Client: The target is the coil containing protein from an unclassified member of Caudoviricetes, the tailed phages. Its sequence, which may be one domain of the full protein, is: MKVTAITKKHQKNVNAFVAWNAKYDALVDQDKEETRAGENAYAKALDYWCELPKREQANIAKQIPNVKGCY
The starting binder, a 91-residue minibinder, is: SSLLEELRRLVEAMKDDPGAANLLEFLQMLIQDVEKFARGDPSVSKGKVRRGLFEMEVYTERFIRRTSDEEDKKKAEEILEKVKELKRMVS

This is the structural model for those sequences.
Amino acid sequence: MKVTAITKKHQKNVNAFVAWNAKYDALVDQDKEETRAGENAYAKALDYWCELPKREQANIAKQIPNVKGCY
Amino acid sequence: SSLLEELRRLVEAMKDDPGAANLLEFLQMLIQDVEKFARGDPSVSKGKVRRGLFEMEVYTERFIRRTSDEEDKKKAEEILEKVKELKRMVS
């Protein structure tokens, strides 16, 4: 899934978050979130999430609603 | 007193710290889910609780590594200990 950043300077971090969150979600679907791969995917997604300003975080949650309350 | 009461006290102790605001928001949502699960609310599955506890553990470990405030670090280490205990109970 692609999410367009509000400000182009954030697009790289938005893309990275979306990719790591998608990888984490796929591992959750396999009941593998508590493996090393799952922990790493969540931690990476969280790192990119935390580098984004609140407006970009809200924009992502608007387009990927299931991230709400997970980061 | 329960683990949840201890977690609520830690939330209250950190509530005015803007550096902890995101951590506490996530923790408060987790506390609500654990309470709903414990009382048999069907809207919260065991799987959702286990996933939330795992995510809270990773989140809290990250906070501990990154905070420069020794008081926040100590409180977050207590949060982490309680989350790990809850994980064992919900296994």
């Amino acid at each position: 899934m692609k999410v367009t950043a509000i400000t182009k300077k954030h697009q790289k971090n938005v893309n990275a978050f979306v990719a790591w969150n998608a990888k984490y979600d796929a591992l959750v679907d396999q009941d593998k979130e508590e493996t090393r791969a799952g922990e790493n995917a969540y931690a990476k997604a969280l790192d990119y999430w935390c580098e984004l300003p609140k407006r970009e975080q809200a924009n992502i949650a608007k387009q990927i609603p299931n991230v709400k309350g997970c980061y | 007193s329960s683990l949840l009461e201890e977690l609520r006290r830690l939330v209250e102790a950190m509530k005015d710290d803007p550096g902890a605001a995101n951590l506490l928001e996530f923790l408060q949502m987790l506390i609500q889910d654990v309470e709903k699960f414990a009382r048999g609310d069907p809207s919260v599955s065991k799987g959702k609780v286990r996933r939330g506890l795992f995510e809270m553990e990773v989140y809290t470990e990250r906070f501990i590594r990154r905070t420069s405030d020794e008081e926040d670090k100590k409180k977050a280490e207590e949060i982490l200990e309680k989350v790990k205990e809850l994980k064992r109970m919900v296994s």
Where does the binder sit?

Consultant: On a mostly helical face of the target. The helices contribute Tyr24, Asp25, Val28, Gly38, Glu39, Tyr42, Ala43, Leu46, Asp47, Cys50 and Lys54; loops add Asp31, Glu33, Glu34, Gly69, Cys70 and Tyr71. The site is therefore rich in acidic groups, with aromatic and nonpolar patches between them. Binder helices 2 and 3 make most of the contacts. Every structure here, and every gain, loss or lack of change, is a computed estimate and not a measurement.

Client: The first candidate combines M29A and V58M. What do those positions do?

Consultant: Binder Met29, on helix 2, packs against target Gly69. Val58, on helix 3, packs against target Tyr42 and Ala43. The pair comes out ahead in the prediction, by a plain margin, and becomes the template. Ala29 has no steady target contact, while Met58 lies against Glu39 and Tyr42. The longer, flexible methionine may suit that surface better, but the two replacements are not separated, so neither earns the credit alone.

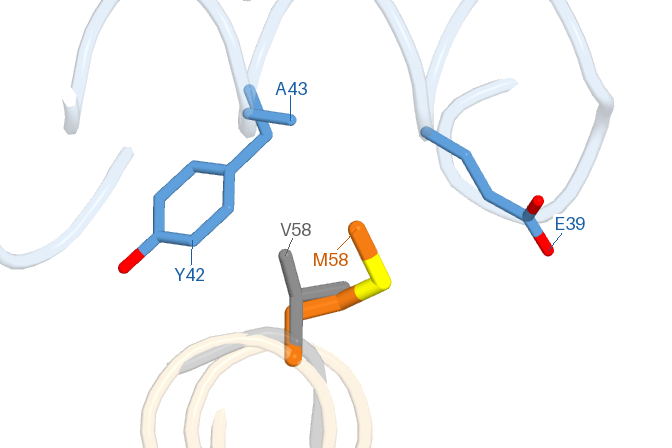
Close-up of V58M, with the old side chain in gray, the new one in orange and target residues Glu39, Tyr42 and Ala43 in blue. Dashes in these pictures mark polar contacts in a single prediction; the text counts only contacts that most of the models share.

Client: Next, F26Y with R62F?

Consultant: Phe26, on helix 2, packs on target Cys70 and Tyr71. Arg62, on helix 3, packs on Leu46 and Cys50 and forms a salt bridge with Asp47. The predicted effect is strongly negative, and the template stays as it is. The model settles on no reliable placement, so there are no new contacts to read. Losing the positive charge opposite Asp47 is a plausible cause, though the added tyrosine hydroxyl could also matter.

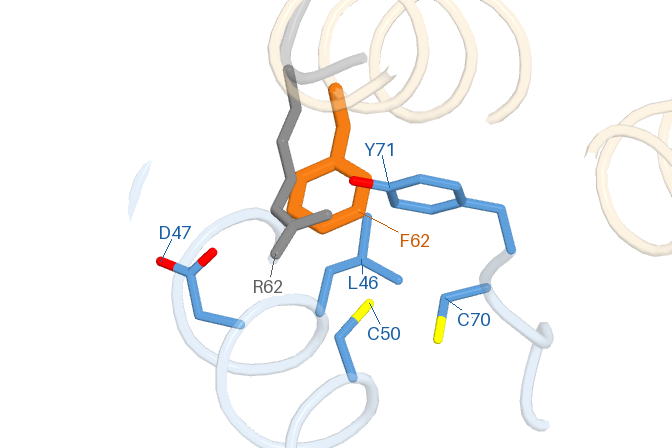
Close-up of R62F, with target residues Leu46, Asp47, Cys50, Cys70 and Tyr71.

Client: And F26I by itself?

Consultant: This tests the same Phe26 contacts with Cys70 and Tyr71, using a nonpolar side chain that has no ring. It falls far behind the template in the prediction, and is dropped. Again the binding pose is too uncertain to interpret. Since this replacement stands alone, the loss belongs to it; the missing aromatic surface is the likely reason.

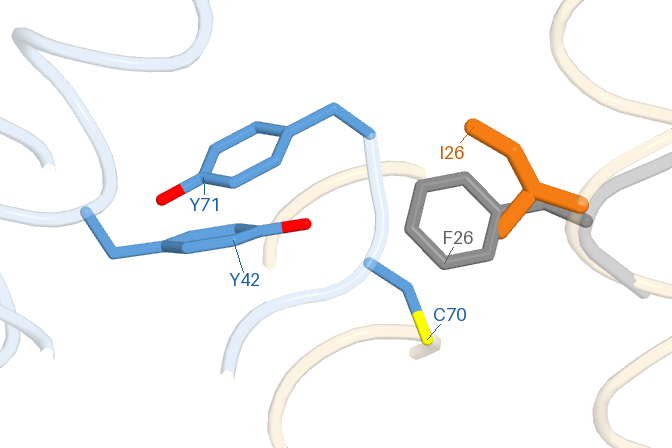
Close-up of F26I, laid onto the earlier design's pose, with target residues Tyr42, Cys70 and Tyr71.

Client: What about E25D and R51M together?

Consultant: Glu25, on helix 2, has no steady target contact. Arg51, on helix 3, packs on target Val28 and Glu33. The predicted effect is negative, and large, so the template is kept. No trustworthy pose emerges. Methionine can still offer nonpolar contact but carries no positive charge for this acidic area, which probably hurts; the share due to E25D is unknown.

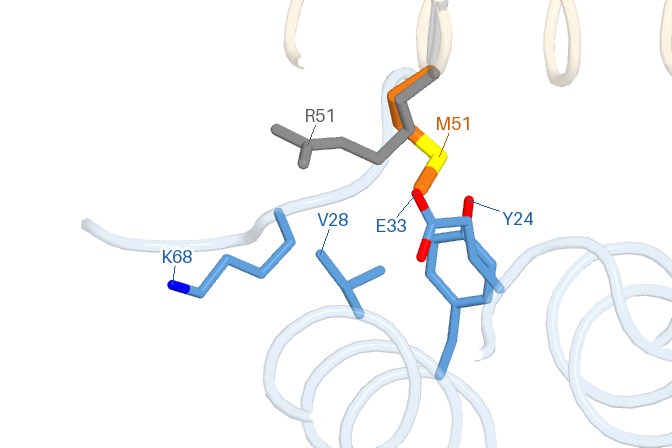
Close-up of R51M, laid onto the earlier design's pose, with target residues Tyr24, Val28, Glu33 and Lys68.

Client: Then R50E with R62Y?

Consultant: Both positions are on helix 3. Arg50 has a salt bridge with target Glu34, and Arg62 has its salt bridge with Asp47 plus packing on Leu46 and Cys50. This candidate comes out far behind in the prediction and is not carried forward. The model offers no dependable interface. Two positive charges facing acidic residues are gone, one of them reversed, which likely works against binding. The pair does not show which change costs more.

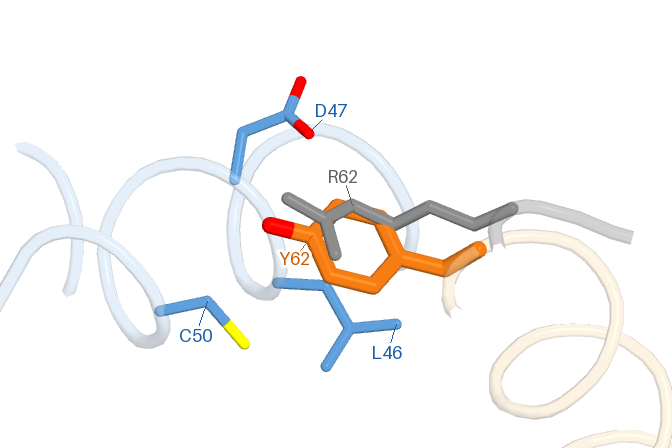
Close-up of R62Y, with target residues Leu46, Asp47 and Cys50.

Client: N22F and E55I?

Consultant: Asn22, on helix 2, hydrogen-bonds to target Lys54. Glu55, on helix 3, hydrogen-bonds to Tyr24 and to the backbone of Cys70, and packs on Tyr24, Tyr42 and Gly69. The predicted effect is heavily negative; the template remains. With no confident placement, new contacts cannot be listed. Both replacements remove polar groups that had hydrogen-bonding partners, a likely but unapportioned cause.

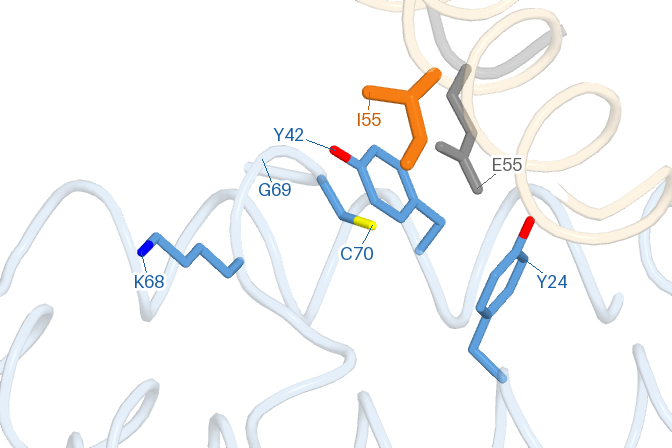
Close-up of E55I, with target residues Tyr24, Tyr42, Lys68, Gly69 and Cys70.

Client: Position 29 again, now A29E?

Consultant: Ala29 has no steady contact in the template. Glutamate there comes out far behind in the prediction, so alanine stays. Yet Glu29 does find a partner, packing on target Lys68 and forming a salt bridge with it. Elsewhere, Arg51 gains a salt bridge with Asp25, while Glu55 loses its hydrogen bond to the Cys70 backbone. These contacts do not account for so large a drop. An added salt bridge is no guarantee of a better predicted binder.

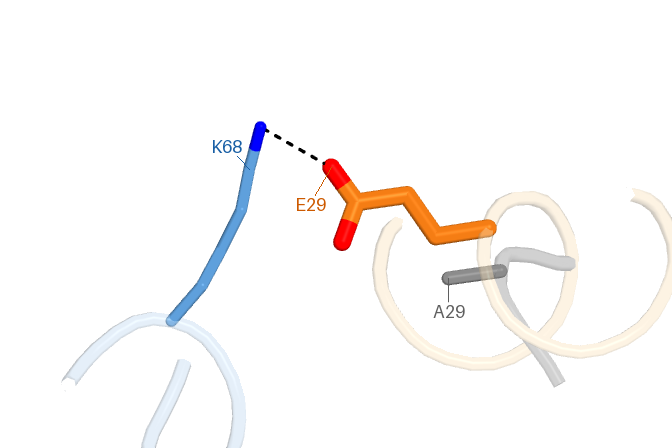
Close-up of A29E, with target residue Lys68.

Client: And N22D with E55P?

Consultant: Asn22 still contributes its hydrogen bond to Lys54, and Glu55 its contacts with Tyr24, Tyr42, Gly69 and Cys70. The predicted effect is negative by a wide margin, and the pair is set aside. The binder shifts on the target: Asp22 has no steady contact, and Pro55 keeps only packing on Tyr42. Proline is poorly suited to the middle of a helix and cannot replace glutamate's hydrogen bonds, so it is the likelier culprit. N22D is not tested separately here.

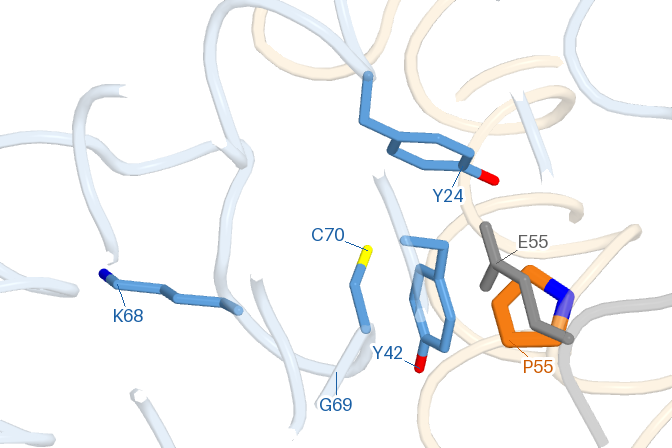
Close-up of E55P, with target residues Tyr24, Tyr42, Lys68, Gly69 and Cys70.

Client: E25R alone?

Consultant: Glu25 makes no steady target contact, so nothing visible is at stake. Even so, the replacement comes out far behind in the prediction, and Glu25 is retained. The model reaches no confident pose, and the template's contacts don't explain why. A charge reversal can matter beyond direct contacts, but that remains a guess.

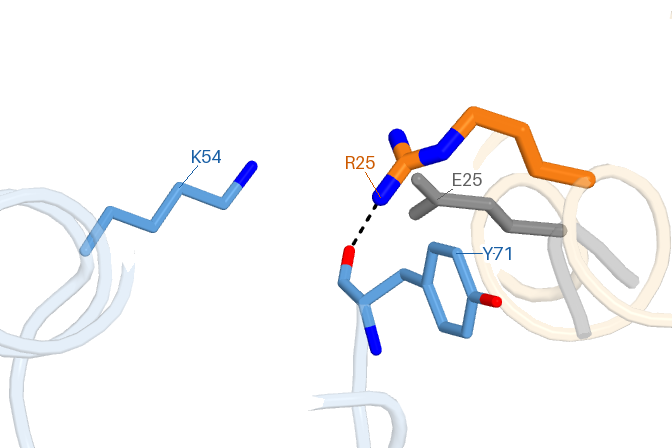
Close-up of E25R, with target residues Lys54 and Tyr71.

Client: N22G and M58R?

Consultant: Asn22 hydrogen-bonds to Lys54; Met58 packs on Glu39 and Tyr42. Together the replacements have a strongly negative predicted effect, leaving the template unchanged. No usable interface is predicted. Glycine removes the side chain that reached Lys54 and tends to loosen helices, while arginine puts a charge where a nonpolar side chain was packing. Either could contribute.

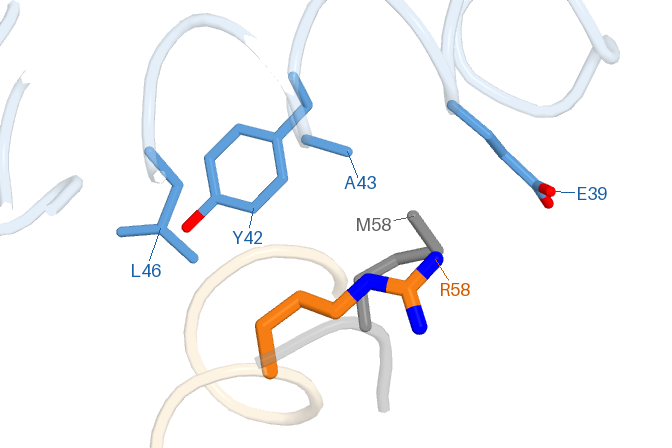
Close-up of M58R, with target residues Glu39, Tyr42, Ala43 and Leu46.

Client: R51N, with nothing else changed?

Consultant: Arg51 packs on target Val28 and Glu33. Asparagine drops far behind the template in the prediction, and is rejected. The modelled complex is again unreliable. Asparagine is polar but shorter and uncharged, so it probably cannot serve this acidic, partly nonpolar spot as arginine does. Here the loss can be assigned to position 51 alone.

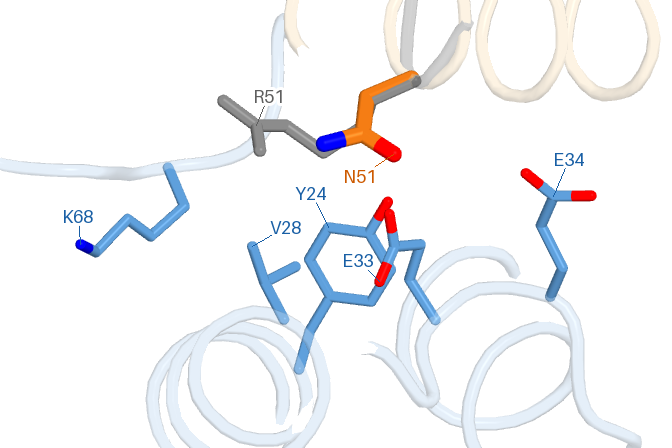
Close-up of R51N, laid onto the earlier design's pose, with target residues Tyr24, Val28, Glu33, Glu34 and Lys68.

Client: Y59K?

Consultant: Tyr59, on helix 3, packs on target Leu46. Replacing it puts the candidate far ahead in the prediction, and it becomes the template. Lys59 still packs on Leu46 and adds a hydrogen bond to the backbone of Tyr71. Arg51 now pairs with Asp25, Phe54 reaches Tyr42 and Glu55 touches Cys70, though Asn22 loses its bond to Lys54 and Arg50 its salt bridge with Glu34. Lysine's long chain probably helps by combining nonpolar contact with a polar, charged end.

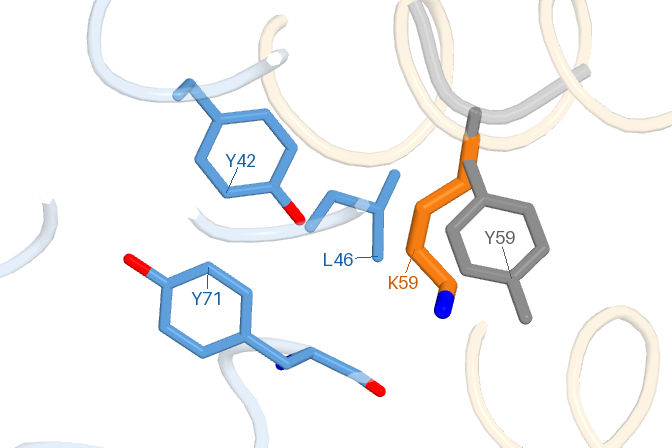
Close-up of Y59K, with target residues Tyr42, Leu46 and Tyr71.

Client: On that template, E55N?

Consultant: Glu55 hydrogen-bonds to Tyr24 and packs on Tyr24, Tyr42 and Cys70. The predicted effect of asparagine is negative, and large; glutamate stays. Asn55 retains the hydrogen bond to Tyr24 and the packing on Tyr42, but its other packing is gone. Arg50 regains its salt bridge with Glu34, without rescuing the candidate. The shorter, uncharged side chain is likely a poor substitute, even with one hydrogen bond preserved.

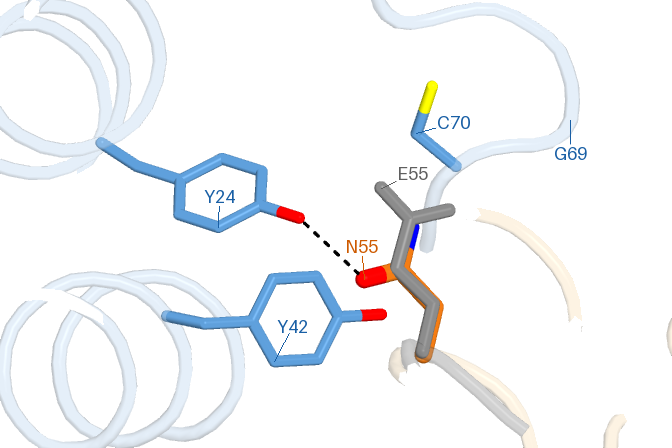
Close-up of E55N, with target residues Tyr24, Tyr42, Gly69 and Cys70.

Client: L23R together with F26I?

Consultant: Leu23, on helix 2, has no steady target contact, while Phe26 packs on Gly69 and Cys70. The pair comes out far behind in the prediction, so the template holds. No firm pose is found. F26I also failed alone on an earlier template, which makes the lost ring a likely contributor; the effect of L23R is not isolated.

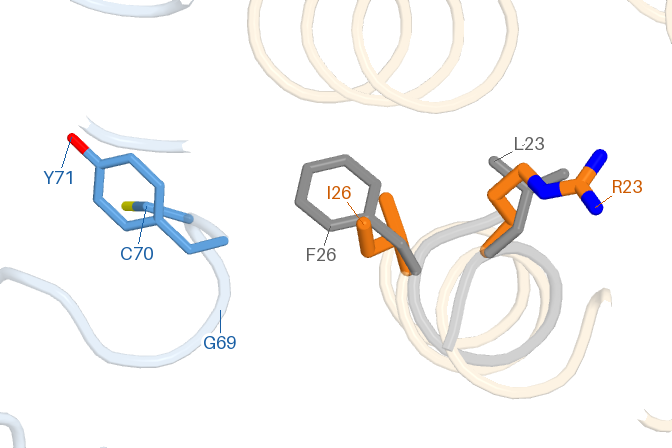
Close-up of F26I and L23R, laid onto the earlier design's pose, with target residues Gly69, Cys70 and Tyr71.

Client: N22D and G47K?

Consultant: In this template Asn22 only grazes target Tyr71, and Gly47, at helix 3, has no steady contact. The predicted effect is positive, a plain gain, and both replacements enter the template. Asp22 forms a salt bridge with Lys54. Lys47 forms one with Asp31 and also hydrogen-bonds to the backbone of Val28. Each new charge meets its opposite, a sensible reason for the gain, but the pair cannot be divided.

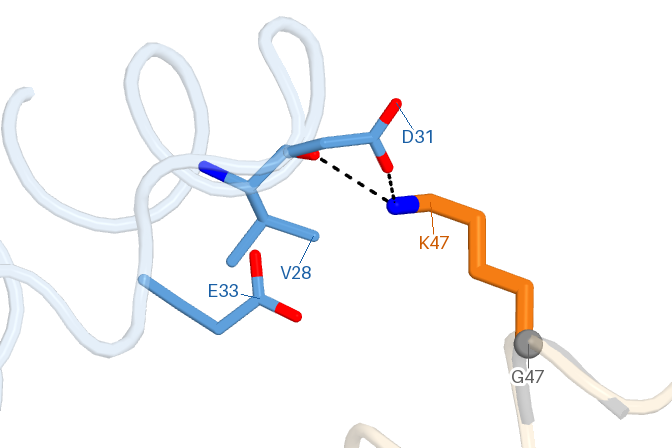
Close-up of G47K, with target residues Val28, Asp31 and Glu33.

Client: R51F with F54S?

Consultant: Arg51 has a salt bridge with Asp25 and packs on Val28. Phe54, also on helix 3, packs on Tyr24, Glu33, Glu34, Glu39 and Tyr42. Swapping both leaves the candidate far behind in the prediction, and neither is kept. The model gives no confident arrangement. One replacement removes a positive charge and the other a broad aromatic surface; both losses probably hurt, in unknown proportion.

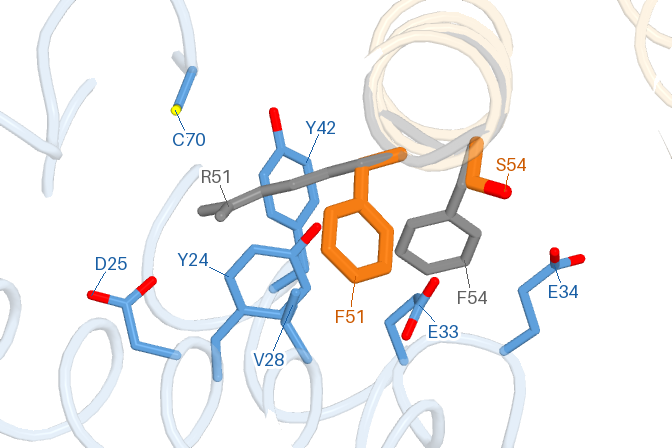
Close-up of R51F and F54S, laid onto the earlier design's pose, with target residues Tyr24, Asp25, Val28, Glu33, Glu34, Tyr42 and Cys70.

Client: D22E with K59D?

Consultant: Asp22 holds its salt bridge with Lys54. Lys59 packs on Leu46 and Tyr71 and hydrogen-bonds to the Tyr71 backbone. The predicted effect is sharply negative, and the template stands. Glu22 keeps the salt bridge and adds contacts with Gly69 and the Cys70 backbone. Asp59 hydrogen-bonds to and packs on Tyr42 and Tyr71, but loses Leu46. Lysine's reach and positive charge may be what is missed, though the pair leaves this unproven.

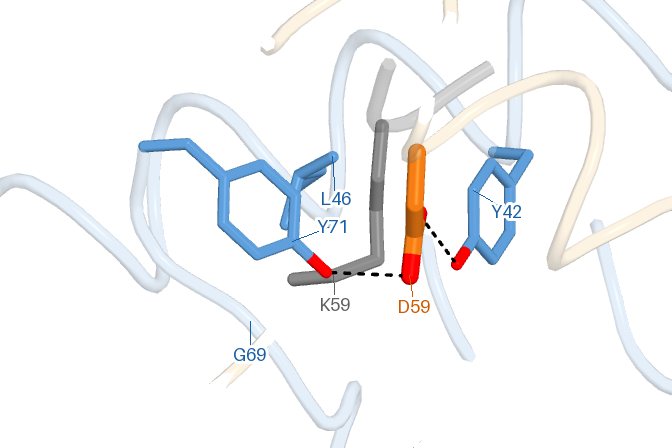
Close-up of K59D, with target residues Tyr42, Leu46, Gly69 and Tyr71.

Client: Which design is best overall, then?

Consultant: The template that came from N22D and G47K, which also carries M29A, V58M and Y59K. It is predicted to be far better than the starting binder, with a confident modelled interface. Its sequence is: SSLLEELRRLVEAMKDDPGAADLLEFLQALIQDVEKFARGDPSVSKKKVRRGLFEMEMKTERFIRRTSDEEDKKKAEEILEKVKELKRMVS

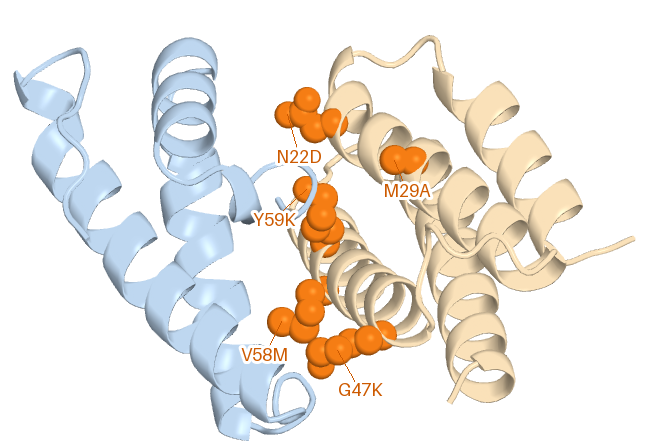
The whole final complex, with the target in pale blue, the binder in pale orange and the side chains that differ from the start as orange spheres.

Client: What does this target want from a binder?

Consultant: The predictions favor a helix 3 that matches the target's acidic groups with positive charges while filling the nonpolar gaps. Arg51 faces Asp25 and Val28, and its loss alone is costly. Arg62 faces Asp47, Leu46 and Cys50; both aromatic substitutes failed, but always alongside another change. Lys59 suits Leu46 and Tyr71 better than tyrosine does, and aspartate there failed only in a pair. Lys47, opposite Asp31, looks useful, with its credit shared with Asp22, opposite Lys54.

Between the charges, position 26 wants phenylalanine against Cys70 and Tyr71; isoleucine fails alone, and tyrosine failed in a pair. Phe54 appears to need its broad aromatic surface, and Met58 a flexible nonpolar chain, though neither was isolated. Glu55 is the acidic exception: it serves Tyr24, Tyr42 and Cys70, and even asparagine is a poor stand-in.

The predictions advise against removing arginines that face acids, putting proline within helix 3, or judging a replacement by one new contact. A29E gained a salt bridge and still fell far behind. Glu25 is best left alone too, although its contacts do not show why.